# An antibody Fv against a helix-turn-helix protein

The target is a helix-turn-helix type 11 domain-containing protein from Anaerolineaceae.

Target sequence: MDKTNKTEPAVGGGGQGLRTRGSVRYLDYTLVNILRQLPAGEKISMTDLAAARGCSERELRARIEALRRAGYPILSSTAKGGSGYWLDPAPEAVKQWKARTVRRAVKIIGLANAVQLELWDGDDEHNLDN

Starting antibody: VH: EVQLQQSGADLVKPGASVKLSCTASGFTFTGYQMHWVKQRPEQGLEWIGRIIPANGSTKYDPKFQGKATITTDTSSNTAYLQLSSLTSEDTAVYYCASVPFGDDNLTDYWGQGTSVTVSS VL: DIQMTQSPASLSASVGETVTITCRASGNIKGNLAWYQQKQGKSPQLLVYSASNLADGVPSRFSGSGSGTQYSLKINSLQPEDFGSYYCQHYNVHYRTFGGGTKLEIK

In silico complex, binder last:
Amino acid sequence: MDKTNKTEPAVGGGGQGLRTRGSVRYLDYTLVNILRQLPAGEKISMTDLAAARGCSERELRARIEALRRAGYPILSSTAKGGSGYWLDPAPEAVKQWKARTVRRAVKIIGLANAVQLELWDGDDEHNLDN
Amino acid sequence: EVQLQQSGADLVKPGASVKLSCTASGFTFTGYQMHWVKQRPEQGLEWIGRIIPANGSTKYDPKFQGKATITTDTSSNTAYLQLSSLTSEDTAVYYCASVPFGDDNLTDYWGQGTSVTVSS
Amino acid sequence: DIQMTQSPASLSASVGETVTITCRASGNIKGNLAWYQQKQGKSPQLLVYSASNLADGVPSRFSGSGSGTQYSLKINSLQPEDFGSYYCQHYNVHYRTFGGGTKLEIK
């Protein structure tokens, strides 16, 4: 259990305390610094960001999730020619990212719901029982 | 303790290639970028490019595209700079440097520099 | 890409004087700026990172300041060991950009 109960402010923002958690859910503020340093319009790929932090891509996604839950506006895109992460607090950028994310989630739910066993009849002998 | 040791000076002919090395000791490459910097005689510092050793990802200054190739061998903690089609403009001291990713408490290390002289 | 314009290119000052070196960025670099010192025949050494943070072991007579596009390095009460060249550098995960440098000569 992390004993630090500091209120979390902006990283590198001039002397505020940092909030940390003692379990496996620590906040990787080095990720925030890397993303904050990116020039406008630039992104860093998941592969490069994970390599920079010396962690797996799975662990990187967990760290990004923790930062997003803490309110950091870490945006991402999976579009061809433009995938990667960046940090952008602009309301329109956040809105566009949210819209893309919701559309993707709805598509995944739709795929999960599309599987219907009654449409697959099992062309082997299993159909004889009903 | 922490050290970047660069290869020795090189005298090369125009049109040839040269490959410089930079070996790290006292730390592992994980969590660092490896950078190369050029300094011509009586001139300033020019950034050439960097590599992320863990995945081999590189970035170059546009003026060094096609001139410089940066690679690493993580098993030996060594970064390399290859310079091709050498001209007199490539006569310089070349530094390697390791720089932490995004760390506000910057702890960088520089090699001692390698002198490359291109003459006919 | 960000370009760095550093001034002056050379500077002469006496021991005990205070000098200021400046860098201008072509766009907002958000304080992602370092200052380096390079003595004759030596590798560059970090003086300042994040615009205003002194690197370990750097004397307090050095100070960095600035934000946005304009940054400065101030050296109070110059000492004989302060002569050499000084460079600003913008940095991020993709690239680094040096200023043209300032040669500081002490008489």
């Amino acid at each position: 259990m992390d004993k630090t109960n500091k209120t979390e402010p902006a990283v590198g923002g001039g002397g505020q305390g940092l909030r940390t958690r003692g379990s496996v859910r620590y906040l990787d503020y080095t990720l925030v610094n890397i993303l904050r340093q990116l020039p406008a319009g630039e992104k860093i790929s998941m592969t490069d960001l994970a390599a920079a932090r010396g962690c797996s891509e799975r662990e990187l996604r967990a760290r990004i999730e923790a930062l997003r839950r803490a309110g950091y506006p870490i945006l991402s895109s999976t579009a061809k020619g433009g995938s990667g992460y960046w940090l952008d607090p602009a309301p329109e950028a956040v809105k566009q990212w949210k819209a893309r994310t919701v559309r993707r989630a709805v598509k995944i739910i739709g795929l999960a719901n599309a599987v219907q066993l009654e449409l697959w009849d099992g062309d082997d002998e299993h159909n004889l029982d009903n | 303790e922490v050290q970047l040791q660069q290869s020795g000076a090189d005298l090369v002919k125009p049109g040839a290639s040269v490959k410089l090395s930079c070996t790290a000791s006292g730390f592992t490459f994980t969590g660092y970028q490896m950078h190369w910097v050029k300094q011509r005689p009586e001139q300033g510092l020019e950034w050439i490019g960097r590599i992320i050793p863990a995945n081999g990802s590189t970035k170059y200054d546009p003026k060094f595209q096609g001139k410089a190739t940066i690679t690493t061998d993580t098993s030996s903690n060594t970064a390399y700079l290859q310079l091709s089609s050498l001209t007199s403009e490539d006569t310089a001291v070349y530094y390697c440097a390791s720089v932490p990713f995004g760390d506000d408490n910057l702890t960088d290390y520089w090699g001692q520099g390698t002198s490359v002289t291109v003459s006919s | 890409d960000i370009q760095m314009t550093q001034s002056p290119a050379s500077l002469s000052a006496s021991v005990g004087e205070t000098v200021t070196i400046t860098c201008r960025a072509s766009g907002n670099i958000k304080g992602n700026l370092a200052w380096y010192q390079q003595k004759q025949g030596k590798s560059p050494q970090l003086l300042v990172y994040s615009a205003s943070n002194l690197a370990d072991g750097v004397p307090s007579r050095f100070s960095g300041s600035g934000s946005g596009t304009q940054y400065s390095l101030k050296i109070n009460s110059l000492q004989p060991e302060d002569f050499g060249s000084y460079y600003c550098q913008h940095y991020n995960v993709h690239y680094r950009t040096f200023g043209g440098g300032t040669k500081l000569e002490i008489k």

The site spans the target's helical residues from Thr30 to Gln37, a loop from Leu38 to Ile44, and a helix bearing Asp48, Ala51 and Ala52. Antibody residues are marked HC (heavy chain) or LC (light chain) and numbered sequentially along each chain; unmarked residues belong to the target. All structures and binding outcomes here are computed predictions, with nothing measured experimentally.

## HC CDR2 and the Ala51 helix

Is the antibody a worse binder after swapping HC Ile52 to Phe? No, it is predicted to bind better than the start, and becomes the running best. Isoleucine rests against Asp48 and Ala51; phenylalanine keeps both and reaches Ala52. Small alanines plausibly leave room for a broad ring against the helix. The pose also shifts, separating LC Asp1 from the similarly charged Glu42.

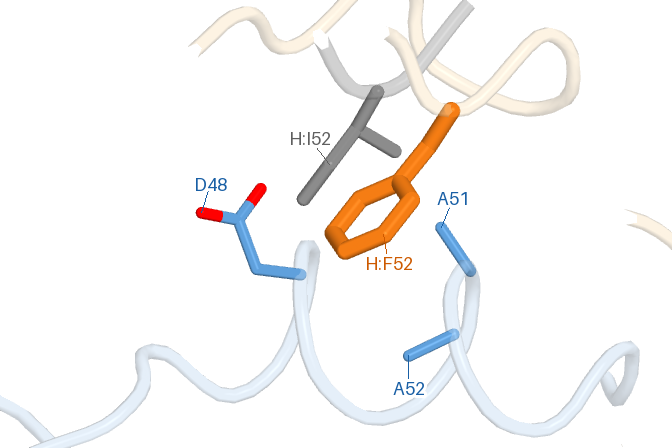
HC Ile52 to Phe beside Asp48, Ala51 and Ala52, with the old side chain gray, the new one orange and target residues blue. These views use one predicted model apiece and draw its polar contacts as dashes; the discussion ignores those that don't recur across predictions.

## LC CDR3, Gln37 and the adjoining loop

Imagine a variant differing from the running best only by LC Tyr91 to Thr. How would its affinity compare? Predicted affinity is far lower. Tyrosine only grazes Gln37, and with threonine the antibody cannot be placed reliably. So slight a contact does not explain the loss.

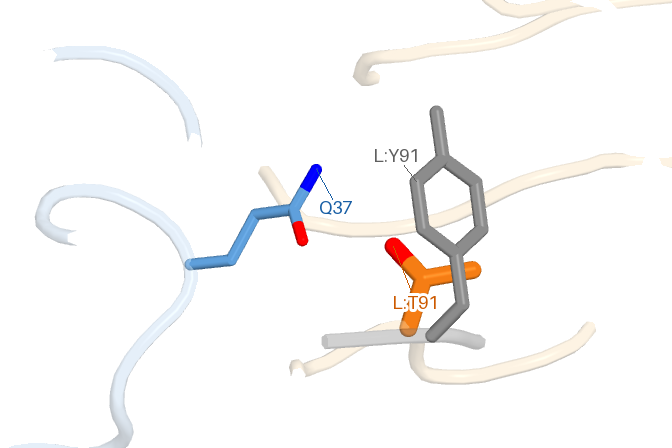
LC Tyr91 to Thr, shown with Gln37.

Does LC Tyr91 to Glu impair binding? Yes, predicted binding is severely impaired. Glutamate brushes Gln37 as tyrosine does, but the pose shifts and LC Asn92 leaves Gln37, while contacts form elsewhere with Thr47, Ile34 and Arg36. A negative charge may be unwelcome here, though the contacts offer no clear cause.

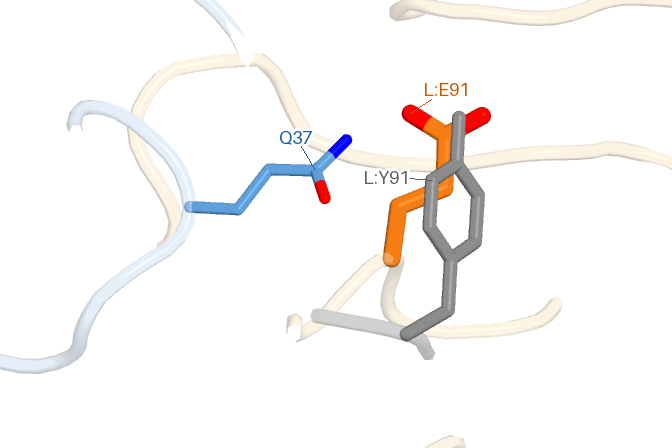
LC Tyr91 to Glu, shown with Gln37.

Does pairing HC Phe52 to Tyr with LC His94 to Phe improve binding, or is it a liability? It is a predicted liability. HC Tyr52 keeps the same helix contacts. LC Phe94 gives up histidine's hydrogen bond to the Lys43 backbone and its contact with Ile44, lying instead against Leu38, Pro39 and Glu42. The lost bond may matter, but this variant cannot separate the two swaps.

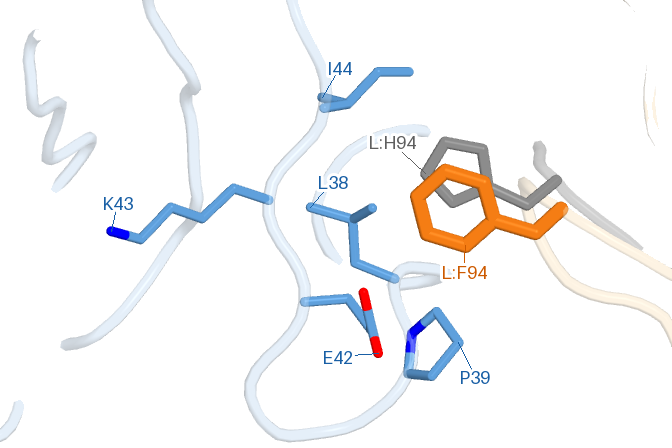
LC His94 to Phe among Leu38, Pro39, Glu42, Lys43 and Ile44.

## HC residues facing Ala51 and Ala52

How does HC Ala54 to Ser change binding? It leaves predicted binding about as is, and is not kept. Alanine sits against Ala51, whereas serine only skims it in a shifted pose. This position seems to tolerate either small side chain.

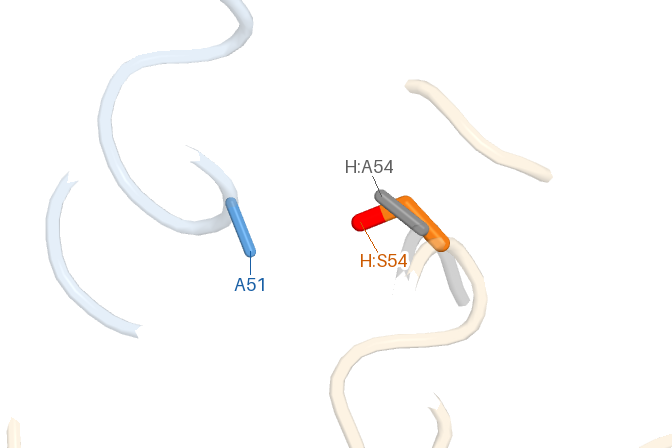
HC Ala54 to Ser next to Ala51.

Is the HC Gln33 to Tyr variant affinity-enhancing, affinity-reducing or neutral? It is strongly affinity-reducing in the prediction. Glutamine makes only glancing contact with Ala52, and the tyrosine variant has no dependable pose. The ring may crowd its surroundings, but that remains a guess.

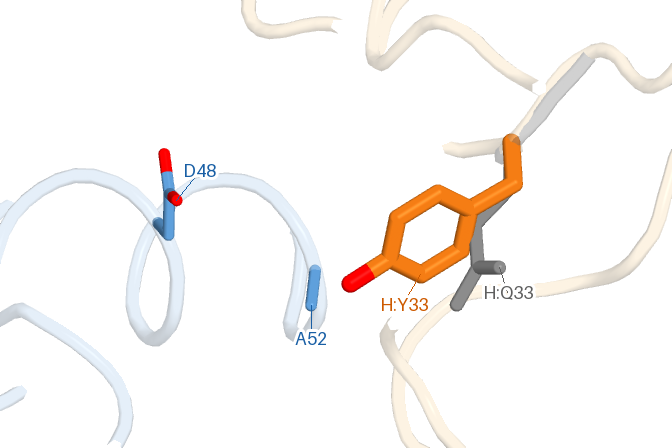
HC Gln33 to Tyr near Asp48 and Ala52, with the variant overlaid on the earlier pose.

## Both CDR3 loops and the Gln37 helix

Does the antibody bind worse with HC Asp103 to Arg and LC Tyr91 to Ala together? No, it is predicted to bind better, and both swaps join the running best. The old residues lightly touch Thr30 and Gln37, respectively; neither replacement holds a steady target contact. As the pose shifts, LC Tyr95 meets Pro39 and LC Asn92 leaves Gln37. The benefit may come from repositioning, and this variant alone cannot assign it to either swap.

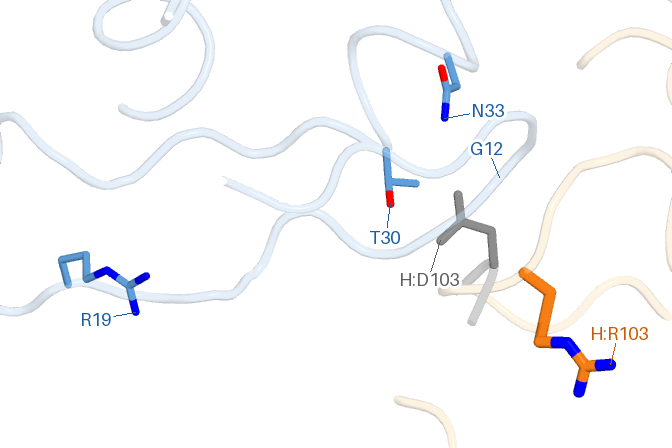
HC Asp103 to Arg, shown with Gly12, Arg19, Thr30 and Asn33.

Suppose the only change is reverting LC Ala91 to Tyr. How would affinity compare? Predicted affinity is lower. Tyrosine presses on Gln37 and LC Asn92 returns there, while LC Asn92 and LC Tyr95 both lose Pro39. Alanine therefore helps in this background, perhaps by letting the loop settle toward Pro39. Smaller is not automatically better, given threonine's earlier result.

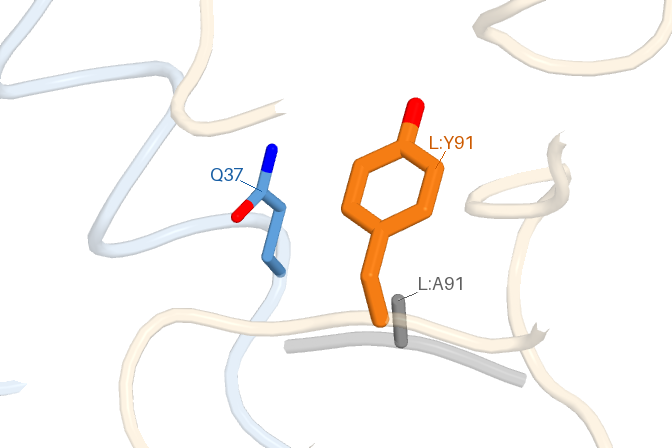
LC Ala91 to Tyr beside Gln37.

Does combining HC Asn105 to Asp with HC Asp108 to Glu impair binding? Yes, modelled binding falls sharply. HC Asn105 hydrogen-bonds to Gln37, and aspartate loses that bond as the pose shifts. HC position 108 has no lasting target contact either way. Losing the amide, which can donate a hydrogen bond, is a plausible cause, but neither swap is tested alone.

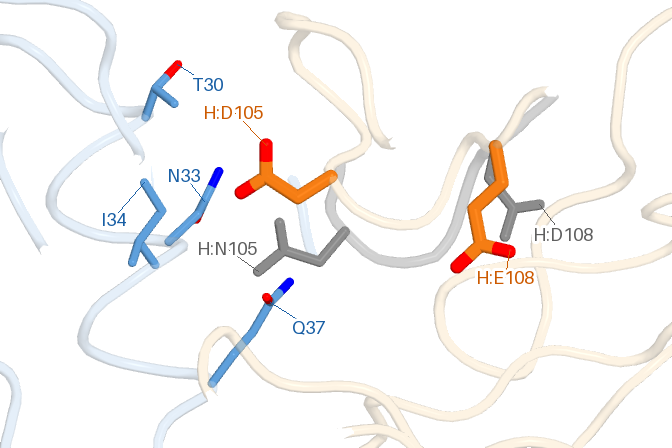
HC Asn105 to Asp and HC Asp108 to Glu, shown with Thr30, Asn33, Ile34 and Gln37.

## The LC along Arg36 to Ile44

Is LC His94 to Phe, on its own, an improvement or a liability? It is a predicted liability. Phenylalanine keeps histidine's contacts with Glu42 and Ile44 and adds Leu38 and Pro39, but cannot make its hydrogen bond to the Lys43 backbone. Extra nonpolar contact apparently does not replace a polar interaction here.

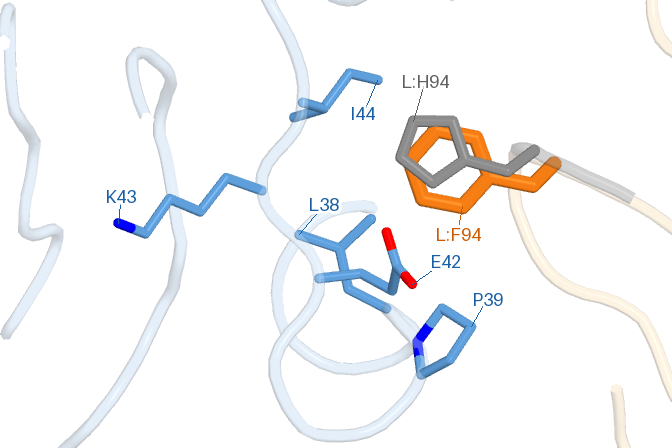
LC His94 to Phe, shown with Leu38, Pro39, Glu42, Lys43 and Ile44.

What does LC Lys30 to Arg do to binding? Predicted binding stays about the same, and lysine is retained. Lysine hydrogen-bonds to the Leu38 backbone; arginine does too, and also reaches the Arg36 backbone. Either long, positive donor seems adequate, with no evident benefit from the added bond.

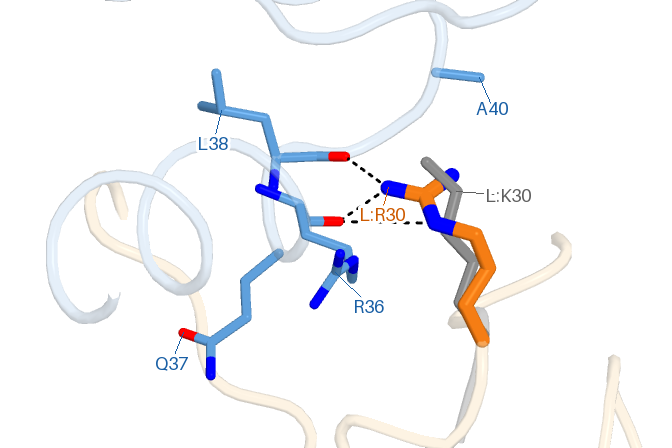
LC Lys30 to Arg near Arg36, Gln37, Leu38 and Ala40.

How would you classify LC Lys30 to Trp: affinity-enhancing, affinity-reducing or neutral? It is computed to be affinity-reducing. The bond to the Leu38 backbone disappears and tryptophan merely grazes Arg36, although LC Asn92 regains Gln37. The rigid ring probably cannot reach the backbone as lysine and arginine do.

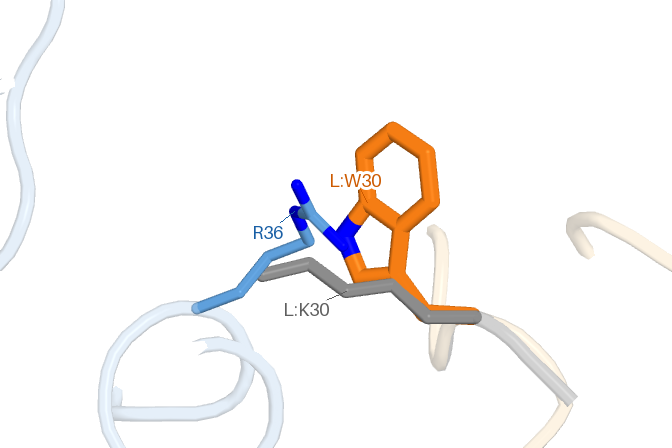
LC Lys30 to Trp near Arg36, with the earlier antibody overlaid on the new pose.

Is the antibody a worse binder after LC His94 to Arg? No, it is predicted to bind better, and this becomes the running best. Arginine loses the Lys43 backbone bond but forms a salt bridge with Glu42 while lying against Leu38 and Ile44. Its long stem and charged tip appear to suit this partly greasy, partly acidic patch. The shifted pose adds LC contacts with Arg36, Pro39 and Ala40, while its losses include the bond from HC Asn55 to Asp48.

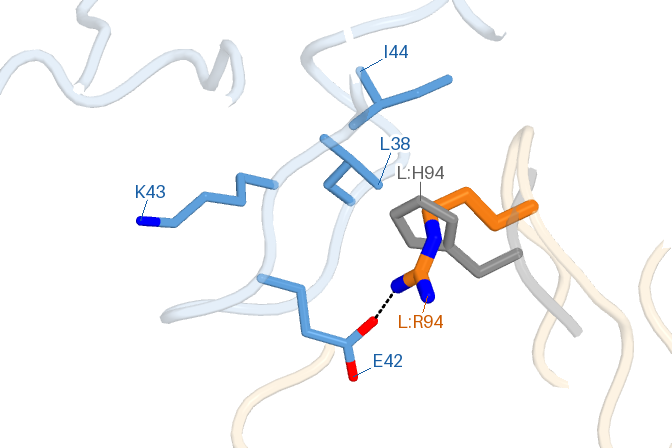
LC His94 to Arg among Leu38, Glu42, Lys43 and Ile44.

Picture the running best with HC Asp108 to Glu and LC Ala91 to Tyr. How would its affinity compare? Expected affinity is lower. HC position 108 still makes no steady contact, while tyrosine leans on Gln37, which alanine now just brushes. The HC gains contacts, but hydrogen bonds from LC Asn28 to Ala40 and LC Asn32 to Arg36 vanish. The earlier reversion makes tyrosine the likelier cause, without clearing glutamate.

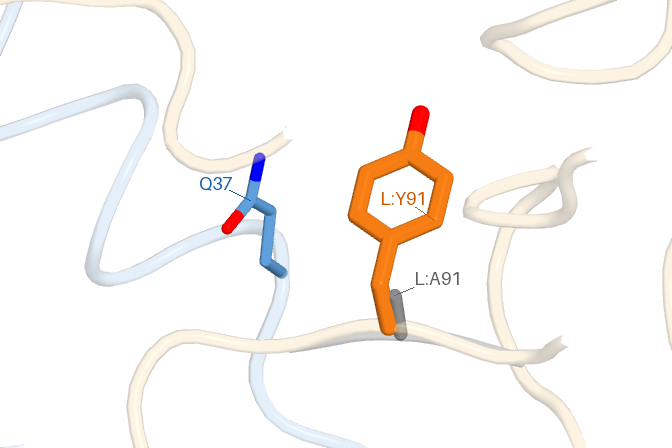
LC Ala91 to Tyr, shown with Gln37.

## The whole interface

The best design overall carries HC Ile52 to Phe, HC Asp103 to Arg, LC Tyr91 to Ala and LC His94 to Arg. It is predicted to bind far better than the start, with moderate confidence in the modelled interface.

Final antibody: VH: EVQLQQSGADLVKPGASVKLSCTASGFTFTGYQMHWVKQRPEQGLEWIGRIFPANGSTKYDPKFQGKATITTDTSSNTAYLQLSSLTSEDTAVYYCASVPFGRDNLTDYWGQGTSVTVSS VL: DIQMTQSPASLSASVGETVTITCRASGNIKGNLAWYQQKQGKSPQLLVYSASNLADGVPSRFSGSGSGTQYSLKINSLQPEDFGSYYCQHANVRYRTFGGGTKLEIK

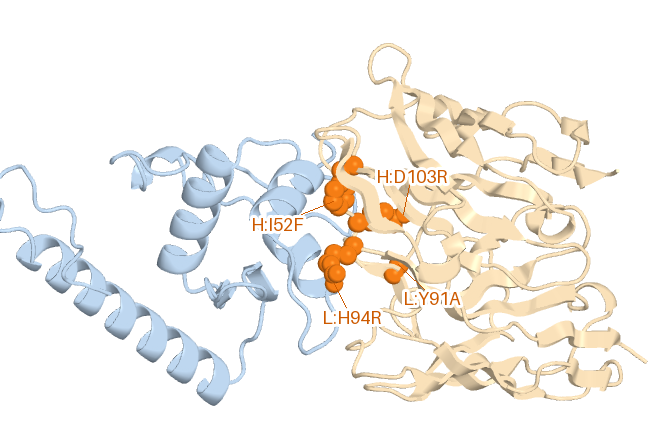
The final complex, with the target pale blue, the antibody pale orange and side chains that differ from the start as orange spheres.

The predictions favor phenylalanine at HC position 52 against Asp48, Ala51 and Ala52, with a small neighbor at HC position 54. HC Arg50 and HC Ser57 supply polar partners for Asp48, though neither is varied. Along the target loop, the predictions favor arginine at LC position 94 for Glu42 and a flexible, positive donor at LC position 30, while LC Asn92 and LC Val93 cover the surface around Leu38. Near Gln37, they favor LC Ala91 in the company of HC Arg103, with HC Asn105 retained.

They argue against Phe at LC position 94, Trp at LC position 30, Tyr at HC position 33, and Thr, Glu or a restored Tyr at LC position 91, as well as HC Asp105 paired with HC Glu108. On the target loop, added bulk appears to be a poor trade for a lost polar bond.